Interviewer: How does a nanobody grip a mostly helical surface where small hydrophobic side chains lie among charged ones? That is the problem posed by this Microbacteriaceae transcriptional regulator with an XRE-family helix-turn-helix domain.

The target sequence is: MSEKDRLMDDASQATASTRPERLWRHLVGEQLRGIRTERGETLRDVAARAAVSPQYLSEIERGHKEPSSEILAALGESLDTTLLDLTNGVADRLRSATASRGEFTLAA

The starting nanobody is: QVQLQESGGGLVQAGGSLRLSCAASGGDISKYRIAWFRQAPGKAREFAAGIFSSSDITDYEDSVKGRFTISRDNAKNTMYLQMNSLKPEDTAVYYCAAMPFGLDGLGPGNNGEMYWGKGTQVTVSS

In silico complex, binder last:
Amino acid sequence: MSEKDRLMDDASQATASTRPERLWRHLVGEQLRGIRTERGETLRDVAARAAVSPQYLSEIERGHKEPSSEILAALGESLDTTLLDLTNGVADRLRSATASRGEFTLAA
Amino acid sequence: QVQLQESGGGLVQAGGSLRLSCAASGGDISKYRIAWFRQAPGKAREFAAGIFSSSDITDYEDSVKGRFTISRDNAKNTMYLQMNSLKPEDTAVYYCAAMPFGLDGLGPGNNGEMYWGKGTQVTVSS
Repeated sequence: MSEKDRLMDDASQATASTRPERLWRHLVGEQLRGIRTERGETLRDVAARAAVSPQYLSEIERGHKEPSSEILAALGESLDTTLLDLTNGVADRLRSATASRGEFTLAA
Repeated sequence: QVQLQESGGGLVQAGGSLRLSCAASGGDISKYRIAWFRQAPGKAREFAAGIFSSSDITDYEDSVKGRFTISRDNAKNTMYLQMNSLKPEDTAVYYCAAMPFGLDGLGPGNNGEMYWGKGTQVTVSS
């Protein structure tokens, strides 16, 4: 059994009471907000380039709304990031959240 | 490069209606995110309404929601803003804007590049 298979099995057991989809919109929102604040940009400027309201972007960043693929791509483009980089950032946040709950054994 | 030309602005009484048009040339409007922005005297330009090309998803600034409707006609390469129940605070220069899509996430999109029309004045008198 590969190291990857063991980690996937552990993640499956850990999510029996907390489904990964339930965390997704929060991690996506955190990633988008992280990129925006690191760039020093306002909700208004980022949302304008993505053709959405600043309020809608705020709700996405706070995990209150799940953006469609088209809206997520537009926000990524506005923040000068790719869908690949954005999803990698979300995956890193998910790995951190799972590790914080003590559900991974990291290879040392 | 897409070029945008607004029309349909003018003077209207409060409670009235206007329909703005944004005609595009040099590019296919269906390959852009399209939005209307407005700039009131002494204020910053602000988002009013937006529409996505492939799904017809729309979004509106709260102050115009329920009164303004954005739409497009791909056959005419034109976007529209129907403005109903107009109020004096809707007085502004209205700008059409187009933002190109990154198609599949395999590279950076066209960050920050927006193509603007020259604007059309809307004045709502009480």

Designer: It has to cover nonpolar atoms while leaving charges with water or a partner. Every structure and binding effect here is a computed judgment of a predicted interface, never a measurement. Numbering runs sequentially along each chain, without an antibody scheme, and residues are the binder's unless I call them the target's.

Interviewer: The first trial is G102R in CDR3, where the glycine backbone hydrogen-bonds to target E77. What's the binding verdict?

Designer: Favorable: stronger predicted binding, making this the current lead. R102 keeps the backbone bond and also rests against target E77, while P108 loses contact with target T82. A long, positive side chain probably suits this acidic neighbor, though no salt bridge appears.

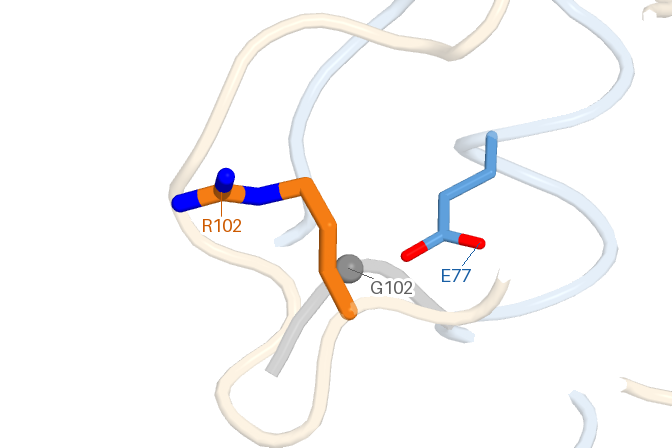
G102R beside target E77, with the old side chain in gray, the new one in orange and target residues in blue. These views use one predicted model apiece and draw its polar contacts as dashes; the text follows the consensus of the predictions, so the two can differ.

Interviewer: N110 in CDR3 grazes target E77 and D80. Up, down or flat: how does N110P affect binding?

Designer: Down, in the prediction, so N110 stays. Proline makes no consistent target contact, and may restrict the loop's shape while removing a polar group.

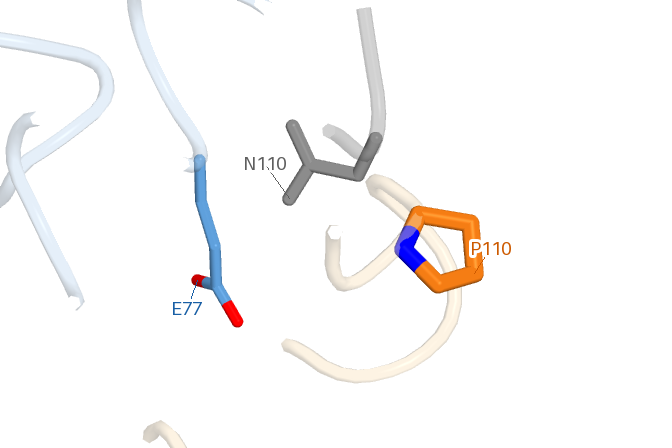
N110P, shown with target E77.

Interviewer: In CDR3, F101 lies against target E70 and G112 brushes target R49. Is binding preserved, improved or reduced following F101M/G112P?

Designer: Reduced, as modelled, and the pair is dropped. M101 still meets target E70, while P112 brushes target E77. Proline may constrain a turn that glycine allows, but the two effects can't be separated.

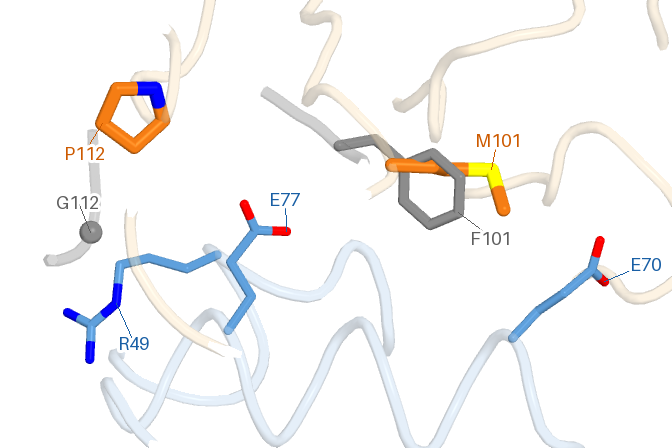
F101M/G112P, with target R49, E70 and E77.

Interviewer: F52 in CDR2 covers target A51, V52, E70, I71 and A74. What's the verdict on F52R?

Designer: Unfavorable: much weaker predicted binding, so the current lead stands. No reliable pose emerges. The patch is mostly nonpolar, and burying a charge there probably costs more than nearby target E70 can repay.

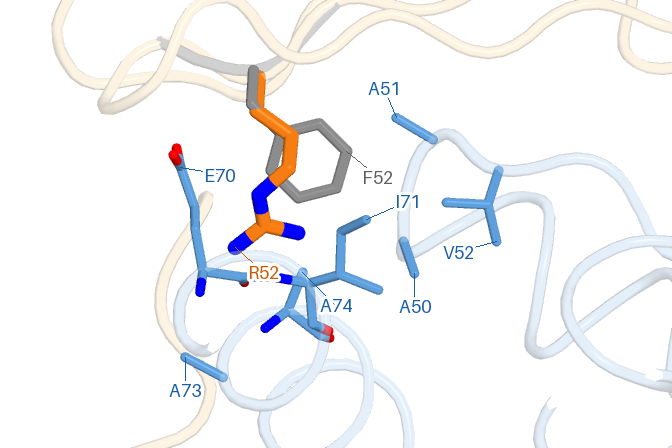
F52R laid onto the earlier design's pose, with target residues including A51, V52, E70, I71 and A74.

Interviewer: D59 in CDR2 touches target V52 and Y56 and hydrogen-bonds to the backbone and side chain of target S53. G107 in CDR3 skims target T81 and T82. Up, down or flat for D59V/G107E?

Designer: Predicted binding is sharply down, and neither substitution is kept. The binder can't be placed with confidence. Valine cannot make aspartate's side-chain hydrogen bonds, which is a plausible cause, although G107E could also be responsible.

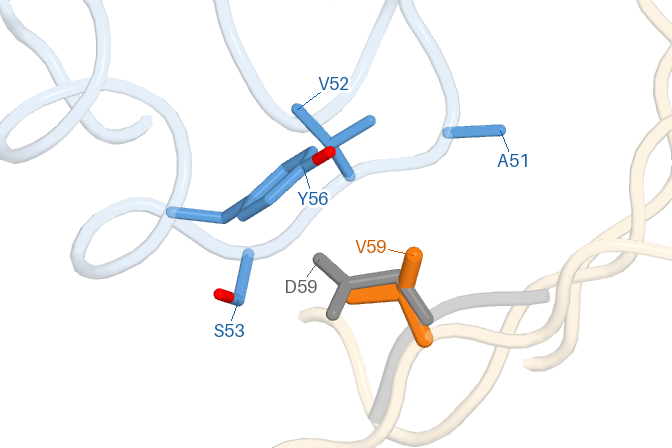
D59V, with target A51, V52, S53 and Y56.

Interviewer: G107P alone replaces that glycine near target T81 and T82. Is binding preserved, improved or reduced?

Designer: Greatly reduced in the model, so G107 stays. P107 leans on target T82, P108 meets target E77, and binder S53 hydrogen-bonds to target E70. However, F52 loses target A74 and D59 loses target V52. A stiffer loop may disturb the fit across the hydrophobic patch, outweighing the added contacts.

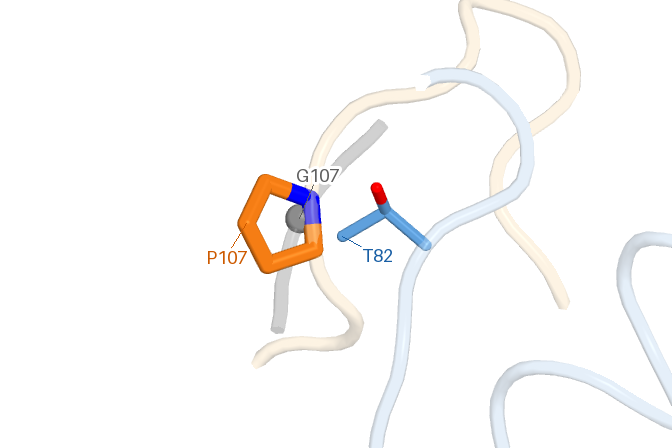
G107P beside target T82.

Interviewer: F52N/R102K changes the ring over target A51, V52, E70, I71 and A74, and the arginine against target E77. What's the verdict?

Designer: Unfavorable: weaker computed binding, and the current lead is unchanged. N52 hydrogen-bonds to target S68 and touches target E70, leaving the nonpolar residues. K102 keeps only the backbone bond to target E77. Among other rearrangements, R33 loses its salt bridge to that glutamate. Lost hydrophobic cover may matter, but neither substitution is isolated.

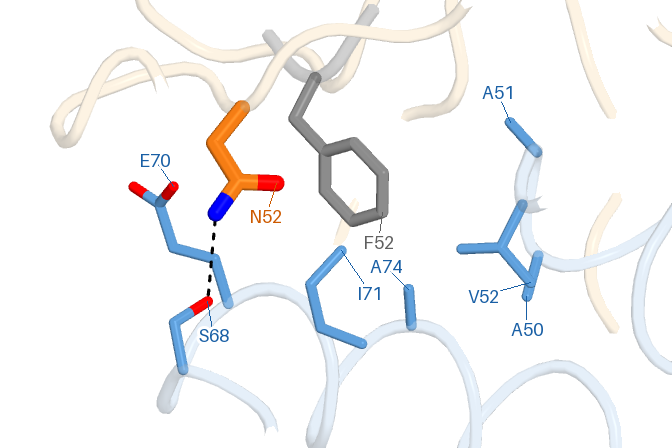
F52N, with target residues including A51, V52, S68, E70 and I71.

Interviewer: F52I replaces the same ring, on the same patch around target V52 and I71. Up, down or flat?

Designer: Up by a large predicted margin, and this becomes the current lead, carrying G102R with it. I52 sits against target A51, V52 and I71. Binder S53 now touches target E70 and the G109 backbone bonds to target D80, while R33 gives up its bond to the backbone of target R49. A compact, branched hydrocarbon seems to fit better than a broad ring.

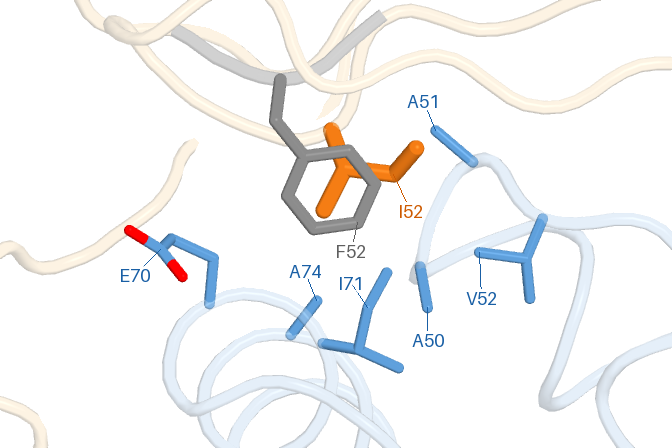
F52I, with target A50, A51, V52, E70, I71 and A74.

Interviewer: I57 in CDR2 now rests on target E70. Does I57L preserve, improve or reduce binding?

Designer: It is predicted to preserve it, so the current lead keeps I57. Leucine contacts target I71 instead, apparently an even trade between similar side chains.

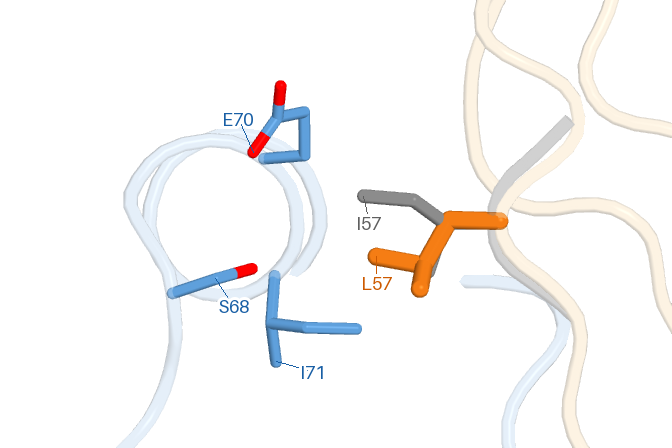
I57L, with target S68, E70 and I71.

Interviewer: L103 in CDR3 has no lasting contact with the target. What's the verdict on L103P?

Designer: Indifferent: no real change in expected binding, and L103 stays. Proline doesn't engage the target either, and the loop seems to tolerate it here.

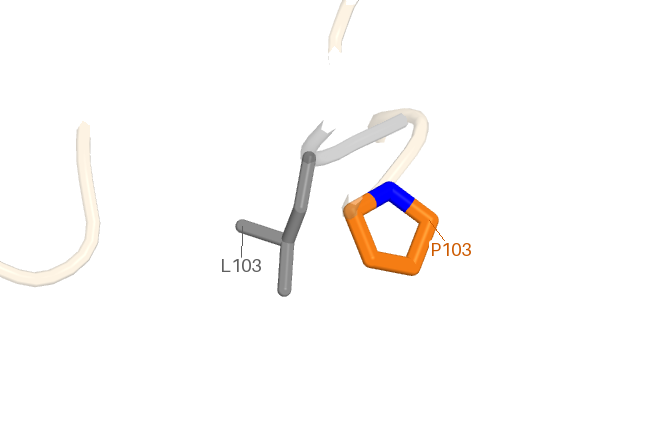
L103P, with no target residue near enough to be drawn.

Interviewer: G112L replaces the glycine that lightly touches target R49. Does binding go up, go down or stay flat?

Designer: Flat, as computed, so it isn't carried forward. Leucine makes fuller contact with target R49, but the G109 backbone bond to target D80 disappears. The gain and loss may cancel.

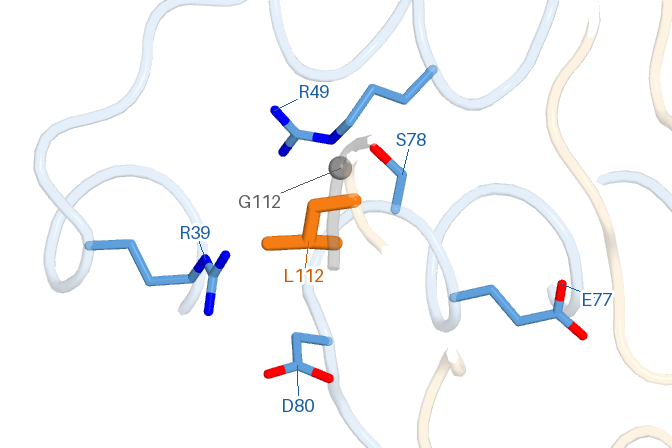
G112L, with target R39, R49, E77, S78 and D80.

Interviewer: R33 in CDR1 lies across target A50 and A74 and forms a salt bridge with target E77. Is binding preserved, improved or reduced after R33L?

Designer: Severely reduced in the prediction, so R33 remains. The variant has no dependable pose. Leucine offers hydrocarbon for the alanines but lacks arginine's reach and charge, which suggests that pairing with target E77 matters.

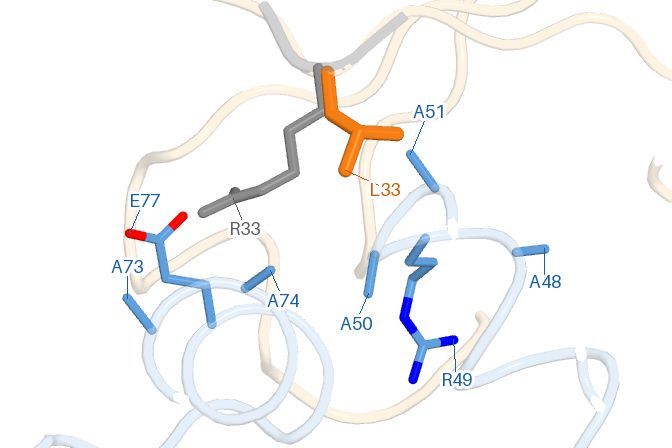
R33L laid onto the earlier design's pose, with target residues including A50, A74 and E77.

Interviewer: I52T changes the isoleucine against target A51, V52 and I71. What's the verdict?

Designer: Unfavorable: far weaker modelled binding, and I52 is retained. The pose shifts, with T52 touching target E70 and I71. R33 bonds to the backbone of target A50 and A51 but loses its salt bridge. Threonine branches like isoleucine, so branching alone seems insufficient; the patch probably needs the larger, wholly nonpolar side chain.

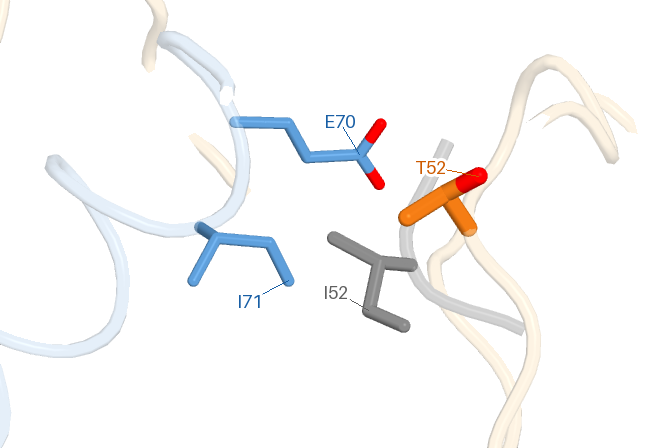
I52T with the old binder laid onto the new pose, beside target E70 and I71.

Interviewer: G50 in CDR2 just reaches target A51. Up, down or flat for G50F?

Designer: Steeply down, by prediction, so glycine stays. There is no trustworthy pose to read contacts from. My inference is that glycine leaves room for the target to approach, and a ring fills that space.

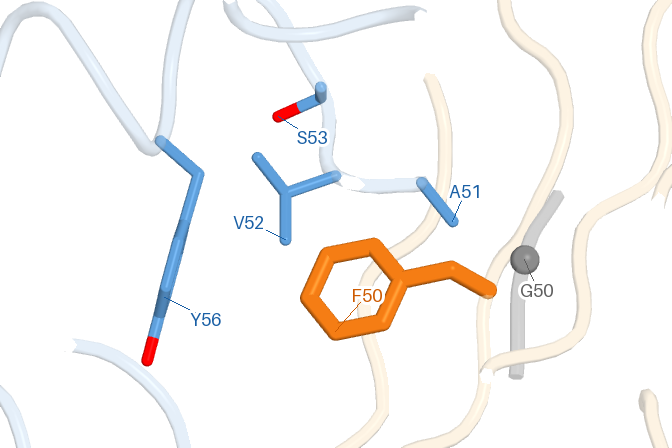
G50F, with target A51, V52, S53 and Y56.

Interviewer: In CDR3, F101 now only grazes target E77, and N111 has no stable target contact. Is binding preserved, improved or reduced with F101M/N111I?

Designer: Improved in the model, and both substitutions join the current lead. M101 still grazes target E77, while I111 settles against it, and the G109 bond to target D80 is lost. Isoleucine may cover the glutamate's nonpolar stem. Still, neither change appears alone, and F101M also belongs to an earlier losing pair, so the credit goes to the combination.

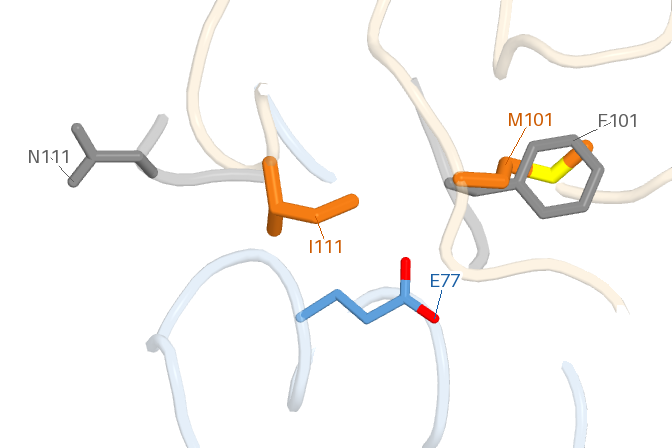
F101M/N111I with the old binder laid onto the new pose, beside target E77.

Interviewer: A35 in CDR1 brushes target A51, and I111 rests on target E77. What's the verdict on A35T/I111Y?

Designer: Unfavorable: weaker predicted binding, so both are set aside. T35 skims target A48 and A51, and Y111 lies against target D80 instead of E77. Target A51 gains contact with R33 but loses M99. Either crowding near that alanine or the changed packing at position 111 could explain it.

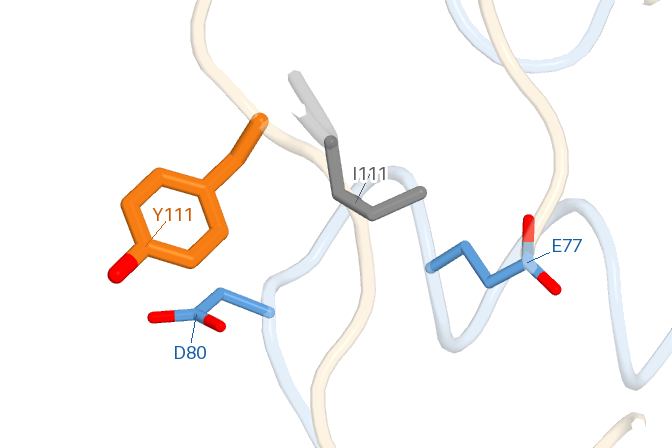
I111Y, with target E77 and D80.

Interviewer: Binder S53 in CDR2 sits against target E70. Up, down or flat for S53N?

Designer: Flat in the prediction, and serine stays. Asparagine touches the same glutamate, suggesting that either small polar side chain can serve.

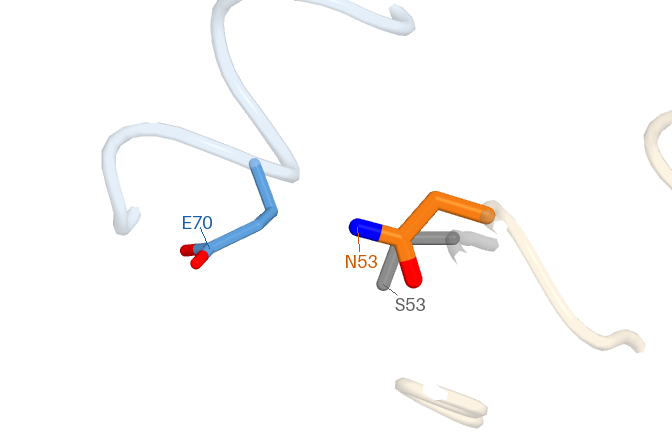
Binder S53N beside target E70.

Interviewer: A35S/G50A changes two residues in glancing contact with target A51. Is binding preserved, improved or reduced?

Designer: Greatly reduced, as computed, and the current lead holds. No convincing pose is found. Even a methyl group at position 50 may obstruct the target, which would agree with G50F, but the new hydroxyl at position 35 could also contribute.

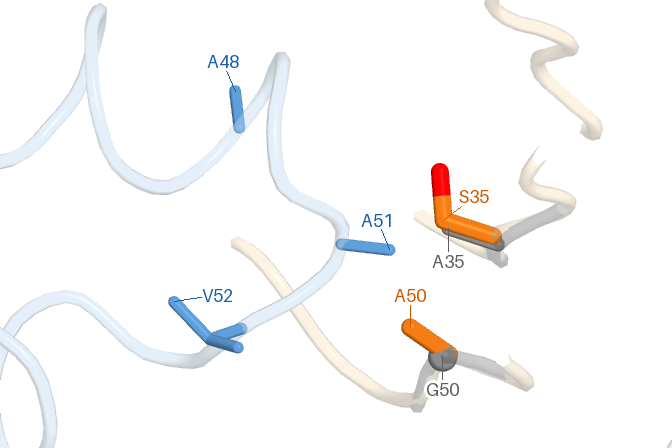
A35S/G50A laid onto the earlier design's pose, with target A48, A51 and V52.

Interviewer: Which design is best overall?

Designer: The one carrying F52I/F101M/G102R/N111I. It is predicted to bind far better than the start, with a confidently modelled interface.

Its sequence is: QVQLQESGGGLVQAGGSLRLSCAASGGDISKYRIAWFRQAPGKAREFAAGIISSSDITDYEDSVKGRFTISRDNAKNTMYLQMNSLKPEDTAVYYCAAMPMRLDGLGPGNIGEMYWGKGTQVTVSS

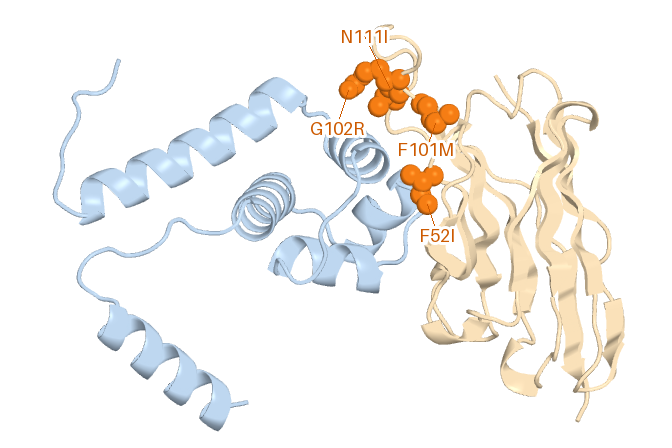
The whole final complex, with the target in pale blue, the binder in pale orange and side chains that differ from the start as orange spheres.

Interviewer: What does this target want from a binder?

Designer: The predictions favor a compact hydrophobic side chain at position 52, over target A51, V52 and I71, with isoleucine the best of those tried. Around target E77, they favor R33 for its salt bridge and R102 for its packing and backbone bond, along with nonpolar I111 as paired with M101.

The modelled interface also keeps D59 hydrogen-bonded to target S53, though its only replacement comes with another change. Framework F37 and F47, with M99 and M114 in CDR3, provide nonpolar cover along the target stretch from A48 to S53, but no trial probes them. Positions 53, 57 and 103 tolerate the substitutions tried without gain, as position 112 does leucine.

The predictions argue against charged or polar residues at 52, removing the arginine at 33, and adding bulk at G50. They also disfavor proline at 107 and 110 and, less certainly, proline at 112, tyrosine at 111 and hydroxyl side chains at 35. They favor added contacts only where the close hydrophobic fit and the neighboring salt bridge survive.